# Reading an antibody interface, one variant at a time

The target is a bacterial protein annotated as Pathogenicity locus, possibly a single domain of it.

Target sequence: MSKPVKHPLTIIPGVGKSIAQDLIHIGIHQVSDLSDKNPEELYQISNKYAGVIQDRCLLYVFRCAVYFAQTTQPQPELLKWWNWKD

Starting antibody Fv, numbered sequentially along each chain: VH: EVQLVQSGAEVKKPGASVKVSCKASGYTFRFYLMHWVRQAPGQGLEWIGGIIPIFGSAKYRQKFQGRVTMTADTSTSTVYMELSSLRSEDTAVYYCARGRIGLSKPLSDDNAVVWGQGTLVTVSS VL: DVQVTQSPSSLSASVGDRVTITCRSSQSLLDGLGYNSLSWYLHKPGKAPQLLIYEASNRASGVPDRFSGSGSGTDFTLTISSLQPEDFATYYCMQSLNGIGTFGQGTKVEIK

Folding the sequences together gives this model.
Amino acid sequence: MSKPVKHPLTIIPGVGKSIAQDLIHIGIHQVSDLSDKNPEELYQISNKYAGVIQDRCLLYVFRCAVYFAQTTQPQPELLKWWNWKD
Amino acid sequence: EVQLVQSGAEVKKPGASVKVSCKASGYTFRFYLMHWVRQAPGQGLEWIGGIIPIFGSAKYRQKFQGRVTMTADTSTSTVYMELSSLRSEDTAVYYCARGRIGLSKPLSDDNAVVWGQGTLVTVSS
Amino acid sequence: DVQVTQSPSSLSASVGDRVTITCRSSQSLLDGLGYNSLSWYLHKPGKAPQLLIYEASNRASGVPDRFSGSGSGTDFTLTISSLQPEDFATYYCMQSLNGIGTFGQGTKVEIK
Repeated sequence: MSKPVKHPLTIIPGVGKSIAQDLIHIGIHQVSDLSDKNPEELYQISNKYAGVIQDRCLLYVFRCAVYFAQTTQPQPELLKWWNWKD
Repeated sequence: EVQLVQSGAEVKKPGASVKVSCKASGYTFRFYLMHWVRQAPGQGLEWIGGIIPIFGSAKYRQKFQGRVTMTADTSTSTVYMELSSLRSEDTAVYYCARGRIGLSKPLSDDNAVVWGQGTLVTVSS
Repeated sequence: DVQVTQSPSSLSASVGDRVTITCRSSQSLLDGLGYNSLSWYLHKPGKAPQLLIYEASNRASGVPDRFSGSGSGTDFTLTISSLQPEDFATYYCMQSLNGIGTFGQGTKVEIK
């Protein structure tokens, strides 16, 4: 039995094990599932699942994640999730 | 409190299409995954696909890919499942079900998967 | 799509017996985050299916303690520790890896 392979979602900048779990719980199982998603809607449903309004940095991570999923040759500065703040 | 009410029985000829509706009430419709499952006479349960209304996107079992379309109308809290190119083996009771079937972190009441009453679709010559 | 196969397809048992049903997946259901995407359902004639177990081993709300799930990866087991008359039903495992569900073919449990 081989060790589990690291989940594909964790290749997204700013997405570690915890956020990958949250994404799976809201129906995002692979990077391509993000390409047609609205980051604000991802944040809304994630807050519903968490039962609390989460730190806004999560929205910035989701903005970056959607960009990552949509872009074949992403710009390095736009892979820094903190650059997606309001 | 939570209720799923499905449209009535349908009789169809082979090659036709059927569209079954599932109207939800008693919860925040747009956040909950809605599944469609069918059971043919004398057969086991068969998952068809699911849709998360807030996203409007659906995933289907490969067997149904190309023949099934699921949509959600948040203004009426209604999910639709359309199955085309009907065959006699599509005769079944079709259920909608709200909940995260087989998922690890439920919303507040995910452990209580809620089912519609079922819709009999009969495909006969 | 991932396939799951149940064994046995039917069984007969007496009240008080320990019943074991197995489910085997065509590929690992371990999701890379340490969770097994497998659930167990109970289905009685004329009633909606009822979720018993999610994530291989977690009992759903309101499900009696006699029901338990175990296993990981490709091999999973539902156990009924002491069969009761109300446990007459057909039992299904279901995998949901990557958000795509597949039911097993079902196991009919008949009371002697």

All structures here, and all verdicts on binding, are computed rather than measured.

## Heavy Phe31Ser

What does Phe31Ser do in CDR-H1? It is predicted to impair binding. Heavy Phe31 rests against Gln44, Ile45 and Lys48 on a target helix, a surface serine is probably too small to cover. The variant cannot be placed reliably, so the starting design remains the current lead.

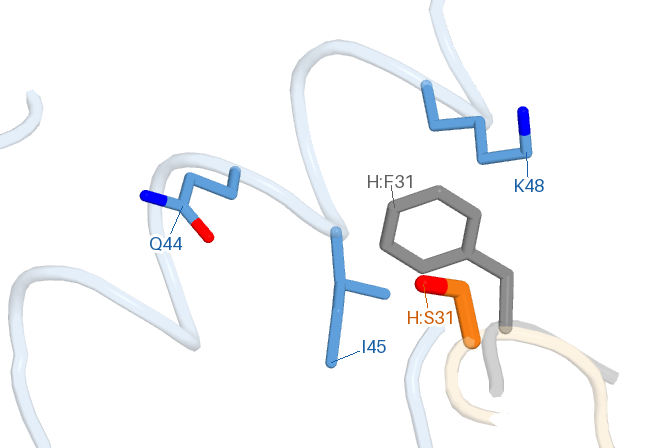
Heavy Phe31Ser, with the old side chain gray, the new one orange, and target Gln44, Ile45 and Lys48 blue. In every panel, a dashed line is a polar contact in that particular model; the text follows the consensus of the predictions, so the two can differ.

## Heavy Ser108Asn

How does Ser108Asn fare in CDR-H3? Predicted affinity is about the same, and serine stays. Serine has no stable partner, and asparagine only grazes target Lys48 and Tyr49. Meanwhile, light Tyr35 loses its hydrogen bond to target Gln21.

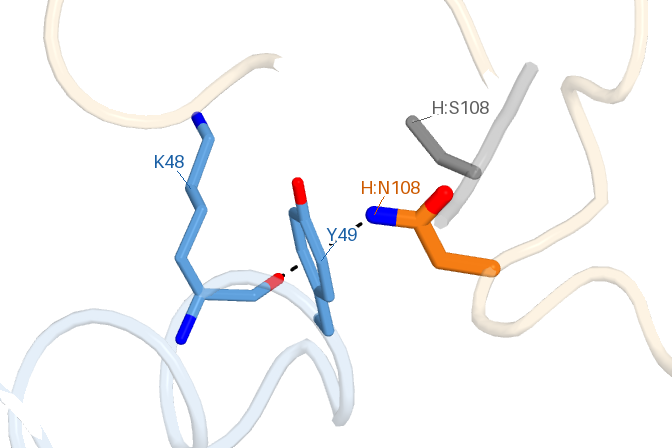
Heavy Ser108Asn near target Lys48 and Tyr49, with the old binder overlaid on the new pose.

## Heavy Thr28Glu

What follows from Thr28Glu in CDR-H1? The variant is predicted to bind more tightly and becomes the current lead. Threonine hardly reaches target Lys48, whereas the longer, negative glutamate forms a salt bridge with it, the likely source of the gain. Heavy Arg30 also gains a hydrogen bond to target Gln44, while heavy Arg100 loses its packing against target Tyr49.

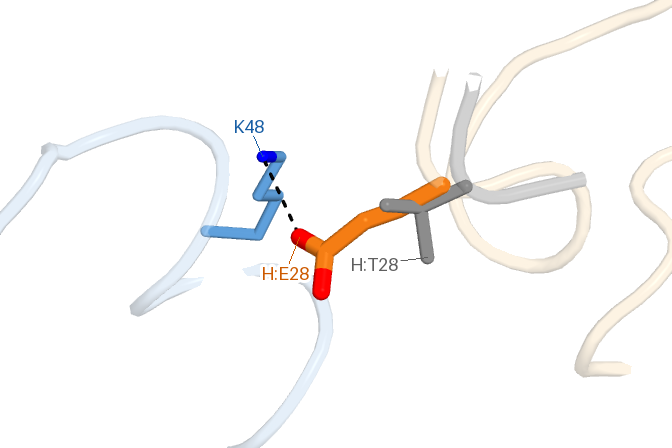
Heavy Thr28Glu beside target Lys48.

## Heavy Leu103Pro

Does Leu103Pro in CDR-H3 change anything? The prediction is roughly level, so leucine stays. Leucine lies against target His25, while proline just brushes target Ile24, and heavy Ser104 loses its hydrogen bond to that histidine. Proline's rigidity may offset these losses.

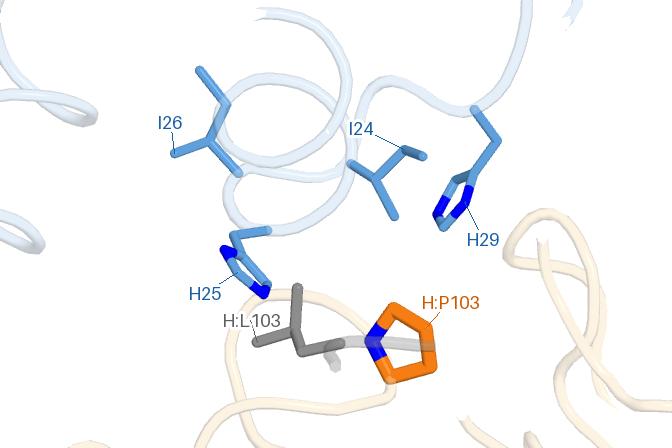
Heavy Leu103Pro with target Ile24, His25, Ile26 and His29.

## Heavy Phe31Pro, Ile52Leu and Ile54Tyr; light Gly99Ala

What happens when heavy Phe31Pro, Ile52Leu and Ile54Tyr join light Gly99Ala? Predicted affinity is far lower, and the set is dropped. In the current lead, heavy Phe31 and Ile54 together cover target Glu41, Gln44, Ile45 and Lys48, and the Phe31 backbone hydrogen-bonds to target Tyr49. The other two positions make only glancing contacts. Disrupted helix packing is plausible, but the variant has no dependable pose and no substitution is isolated.

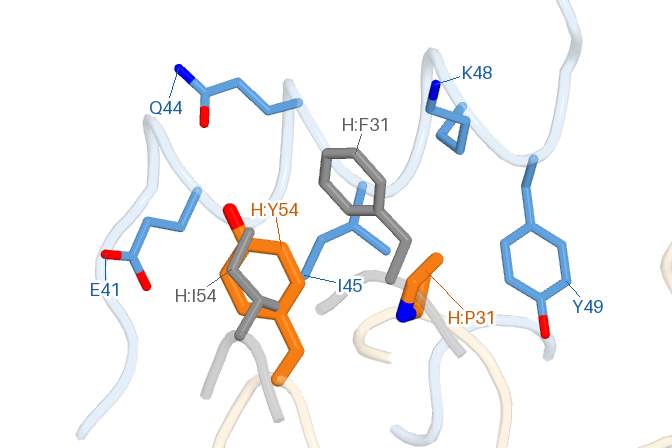
Heavy Phe31Pro and Ile54Tyr with target Glu41, Gln44, Ile45, Lys48 and Tyr49.

## Heavy Ser104Leu

Where does Ser104Leu in CDR-H3 rank? It is about equal by the score and is not kept. Serine's hydrogen bond to target His25 disappears and leucine finds no lasting contact, which suggests that this bond contributes little.

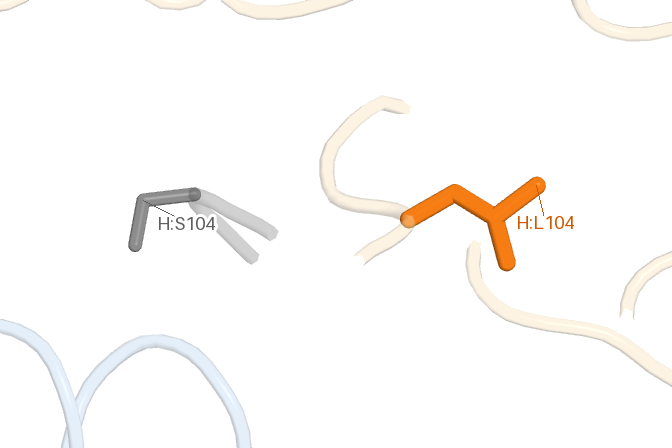
Heavy Ser104Leu, with the old binder overlaid on the new pose and no target residue near enough to draw.

## Heavy Phe55Met and Gly102Leu; light Asn98Ser

How do heavy Phe55Met and Gly102Leu combine with light Asn98Ser? They come out far behind in the prediction and are discarded. Heavy Phe55, in CDR-H2, nestles among target Lys37, Glu41, Leu42 and Ile45, while the other two original residues skim target His29. Flexible methionine may replace the ring poorly, though with three changes and no trustworthy pose the cause stays open.

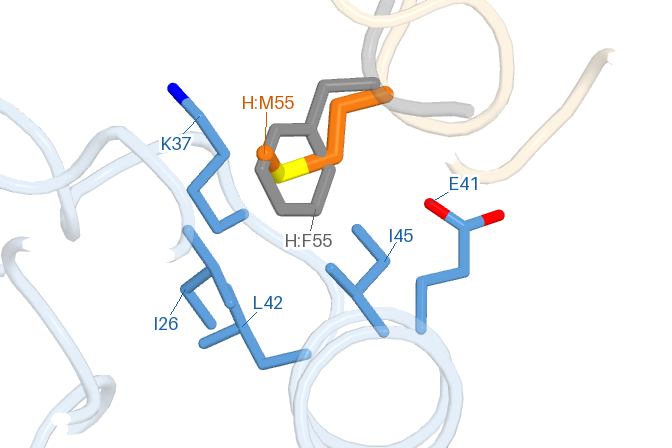
Heavy Phe55Met among target Ile26, Lys37, Glu41, Leu42 and Ile45.

## Light Gly99Ser

What is the effect of Gly99Ser in CDR-L3? The variant is predicted to bind more weakly, so glycine stays. Serine turns a faint contact with target His29 into a hydrogen bond, so the contacts do not explain the result. The loop may need glycine's backbone freedom.

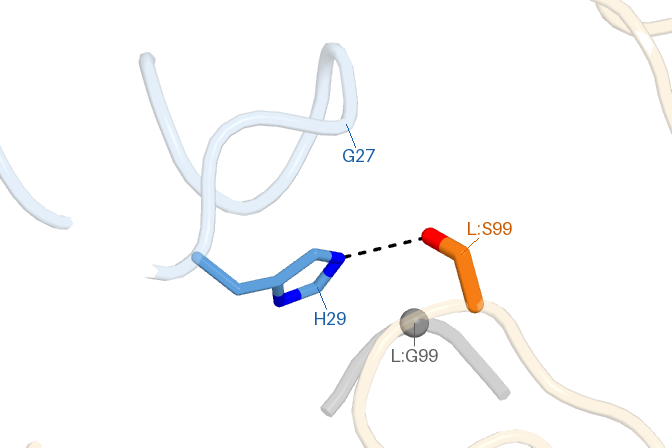
Light Gly99Ser near target Gly27 and His29.

## Heavy Ser104Thr

How does CDR-H3 respond to Ser104Thr? Predicted binding is essentially unchanged, and the current lead stands. Threonine keeps a hydroxyl but only grazes target His25, where serine makes a hydrogen bond. As with leucine, that bond looks dispensable.

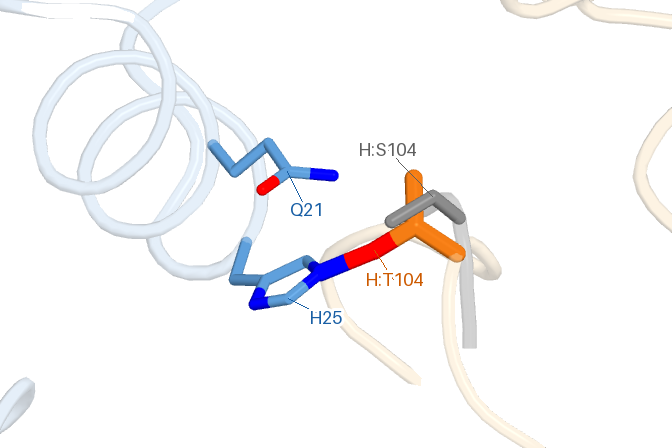
Heavy Ser104Thr near target Gln21 and His25.

## Light Ser37Trp

What comes of Ser37Trp in CDR-L1? Predicted affinity is higher, making this the current lead. Serine makes no sustained contact, but the broad indole ring reaches target Ile24 and His29, probably burying surface that was left open. Light Asp31 also settles against target His7.

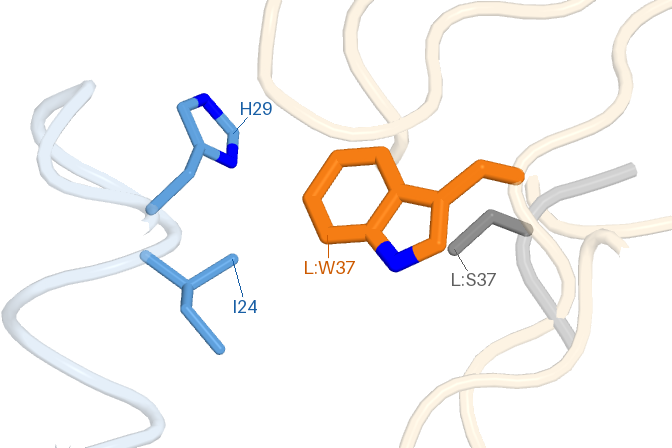
Light Ser37Trp with target Ile24 and His29.

## Heavy Ile54Val

What does Ile54Val do in CDR-H2? It is far inferior by the score and is rejected. Isoleucine spans target Glu41 and Ile45, while valine, one carbon smaller, keeps only Glu41. Heavy Arg30 also loses its hydrogen bond to target Gln44, so the grip on this helix seems to loosen in two places.

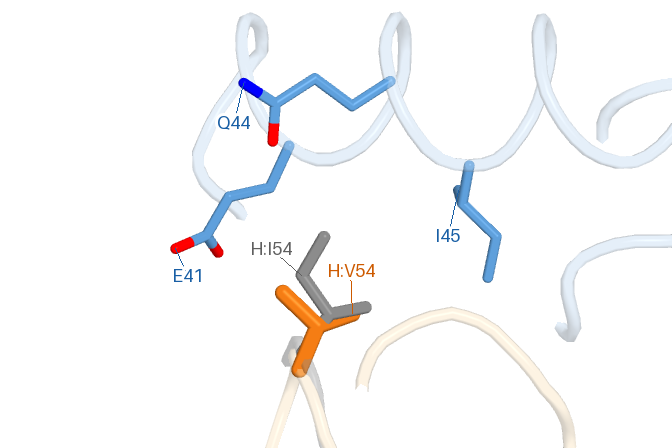
Heavy Ile54Val beside target Glu41, Gln44 and Ile45.

## Light Trp37Leu

How does Trp37Leu compare in CDR-L1? It comes out behind in the prediction, so tryptophan stays. Leucine gives up the contacts with target Ile24 and His29; like serine, it appears too small to reach. Light Leu33 also loses target Ile24, and heavy Ser57 its hydrogen bond to target Lys37, although light Tyr35 picks up target Lys17.

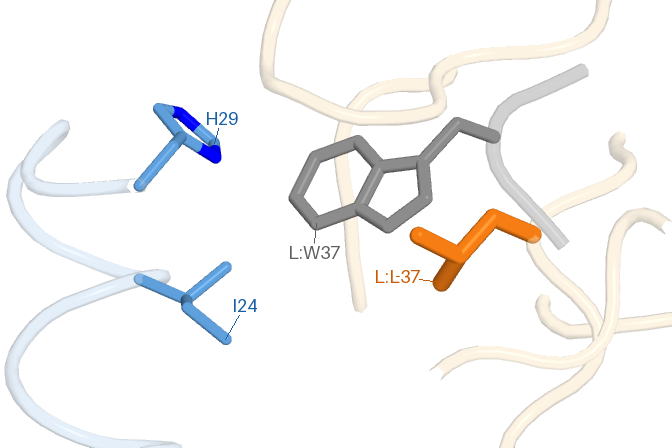
Light Trp37Leu with target Ile24 and His29.

## Heavy Gly99Ala, Leu103Pro, Ser104Gly and Asp109Glu

What if CDR-H3 takes Gly99Ala, Leu103Pro, Ser104Gly and Asp109Glu together? The set is predicted to improve binding and is carried forward. Heavy Leu103 has no stable contact by this stage, whereas proline presses against target Ile24 and makes a backbone hydrogen bond to target His25. Heavy position 104 loses a faint touch on that histidine, and positions 99 and 109 remain unengaged. Heavy Glu28 adds packing against target Lys48. Proline alone was neutral earlier, so it cannot take sole credit.

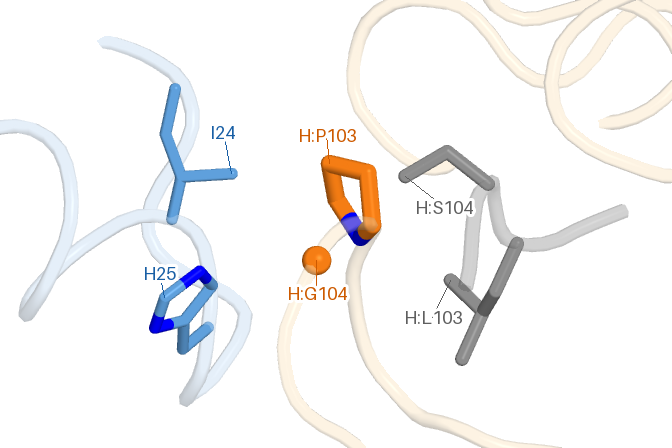
Heavy Leu103Pro and Ser104Gly near target Ile24 and His25, with the old binder overlaid on the new pose.

## Heavy Ala58Pro, Ala99Gly and Gly104Ser

What results from Ala58Pro in CDR-H2 with the reversions Ala99Gly and Gly104Ser? The variant is superior by the score and becomes the current lead. Heavy Ser104 again hydrogen-bonds to target His25, while positions 58 and 99 have no steady partner before or after. Heavy Ser57 gains a hydrogen bond to target Asp36 and light Tyr35 meets target His25, though heavy Glu28 loses its added packing. Proline might steady CDR-H2, but its share is not isolated.

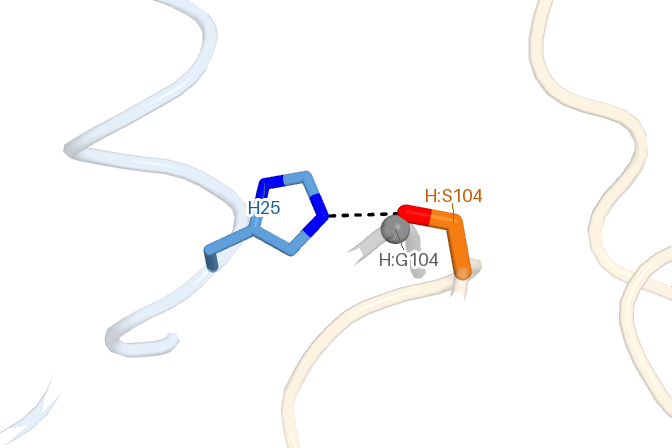
Heavy Gly104Ser beside target His25.

## Heavy Phe55Met and Pro103Ala; light Gly32Arg

Where do heavy Phe55Met and Pro103Ala land alongside light Gly32Arg? The variant is predicted to bind far more weakly and is set aside. It removes the ring beside target Leu42 and Ile45 and the proline on target Ile24 and His25. It also puts a bulky cation where glycine skims target Val5, Lys6 and His7. No reliable pose emerges. Both variants carrying Phe55Met fare badly, but neither tests it alone.

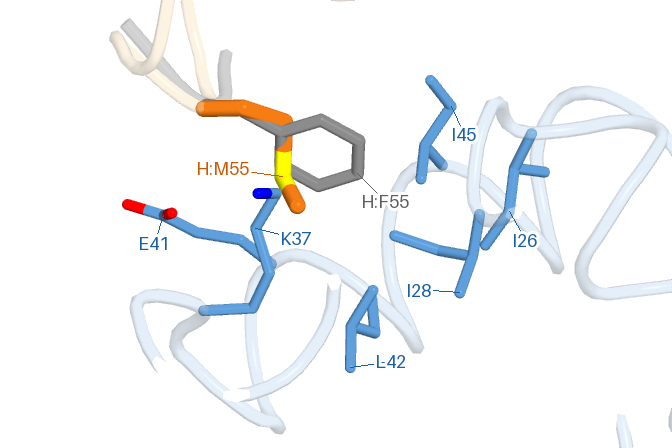
Heavy Phe55Met near target Lys37, Glu41, Leu42 and Ile45, with the variant overlaid on the earlier design's pose.

## Heavy Glu28Thr and Leu107Gly; light Leu33Ile and Asn98Asp

How do heavy Glu28Thr and Leu107Gly perform with light Leu33Ile and Asn98Asp? Predicted affinity is much lower, and none is kept. The heavy substitutions remove the salt bridge to target Lys48 and a contact with target Tyr49. Light Ile33 keeps leucine's partners except target Ala20, and light Asp98 barely meets target His29, against which asparagine rests. Heavy Arg30 loses target Gln44, while heavy Pro103 and light Tyr35 lose target Ile24. These losses probably add up.

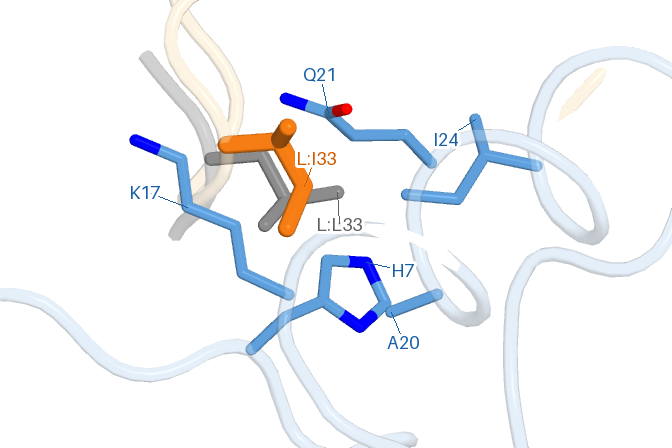
Light Leu33Ile among target His7, Lys17, Ala20, Gln21 and Ile24.

## Heavy Ile101Val

What does Ile101Val bring to CDR-H3? It is predicted to impair binding, so isoleucine stays. Both residues contact target Ile26 and Tyr49, though valine may fill the space less completely. Light Tyr35 also slips off target His25, while heavy Glu28 gains packing against target Lys48.

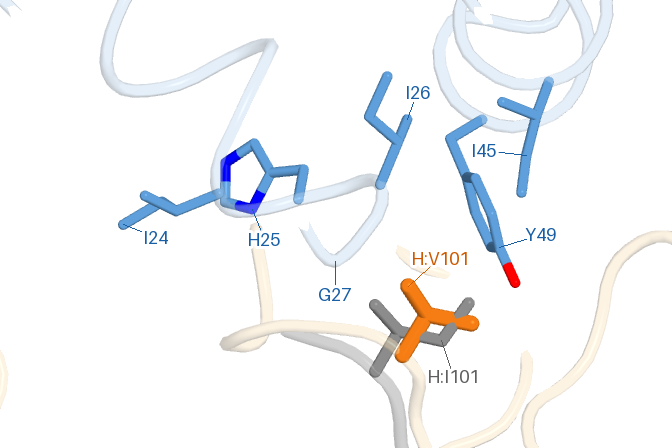
Heavy Ile101Val with nearby target residues including His25, Ile26, Ile45 and Tyr49.

## Heavy Ile52Thr

How does Ile52Thr fare in CDR-H2? It comes out far behind in the prediction, and the current lead holds. Isoleucine lightly touches target Ile26, Gly27 and Ile45, whereas threonine brushes only Ile45. Heavy Phe55 loses target Glu41, and light Tyr35 loses target His25. Isoleucine may support the surrounding packing in a way that a smaller, polar residue cannot.

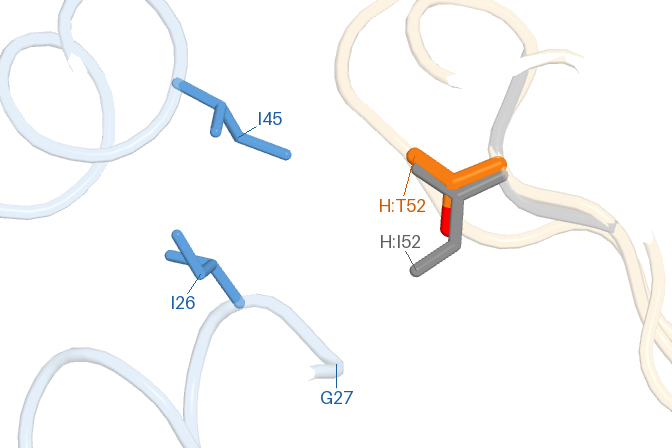
Heavy Ile52Thr near target Ile26, Gly27 and Ile45.

## What this target wants from a binder

The best design carries heavy Thr28Glu, Ala58Pro, Leu103Pro and Asp109Glu with light Ser37Trp. Its predicted affinity is far higher than that of the starting design, and its interface is confidently modelled.

Final sequence: VH: EVQLVQSGAEVKKPGASVKVSCKASGYEFRFYLMHWVRQAPGQGLEWIGGIIPIFGSPKYRQKFQGRVTMTADTSTSTVYMELSSLRSEDTAVYYCARGRIGPSKPLSEDNAVVWGQGTLVTVSS VL: DVQVTQSPSSLSASVGDRVTITCRSSQSLLDGLGYNWLSWYLHKPGKAPQLLIYEASNRASGVPDRFSGSGSGTDFTLTISSLQPEDFATYYCMQSLNGIGTFGQGTKVEIK

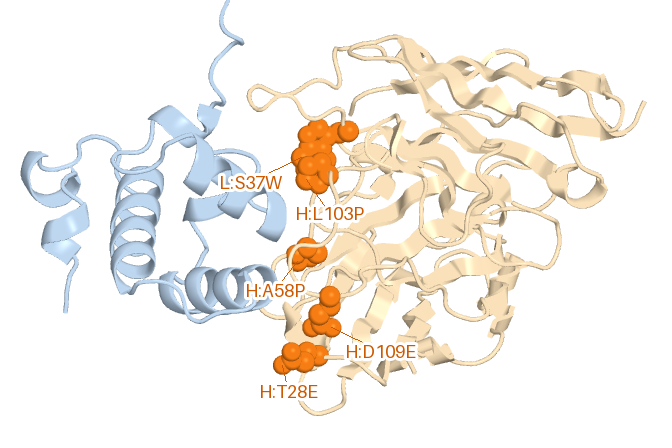
The final complex, with the target pale blue, the binder pale orange and side chains that differ from the start as orange spheres.

The predictions favor substantial nonpolar side chains on two patches. Around target Ile45 and Tyr49, these are aromatic heavy Phe31 and Phe55 and aliphatic heavy Ile54, Ile101 and Leu107, with heavy Ile52 alongside. Around target Gln21, Ile24, His25 and His29, they are light Leu33, Tyr35 and Trp37, with heavy Pro103. Single substitutions support the choices at heavy 31, 52, 54 and 101 and light 37; the rest rely on modelled contacts or combined changes.

Among polar contacts, the predictions favor an acid at heavy 28 facing target Lys48. The best model also pairs heavy Lys59 with target Asp33, heavy Arg30 with target Gln44, and heavy Ser57 with target Asp36 and Lys37. Heavy 104 and 108 tolerate the single substitutions tried.

The predictions argue against shrinking the packing residues, even by one carbon, making them polar, or trading light Gly99 for a serine merely to add a hydrogen bond.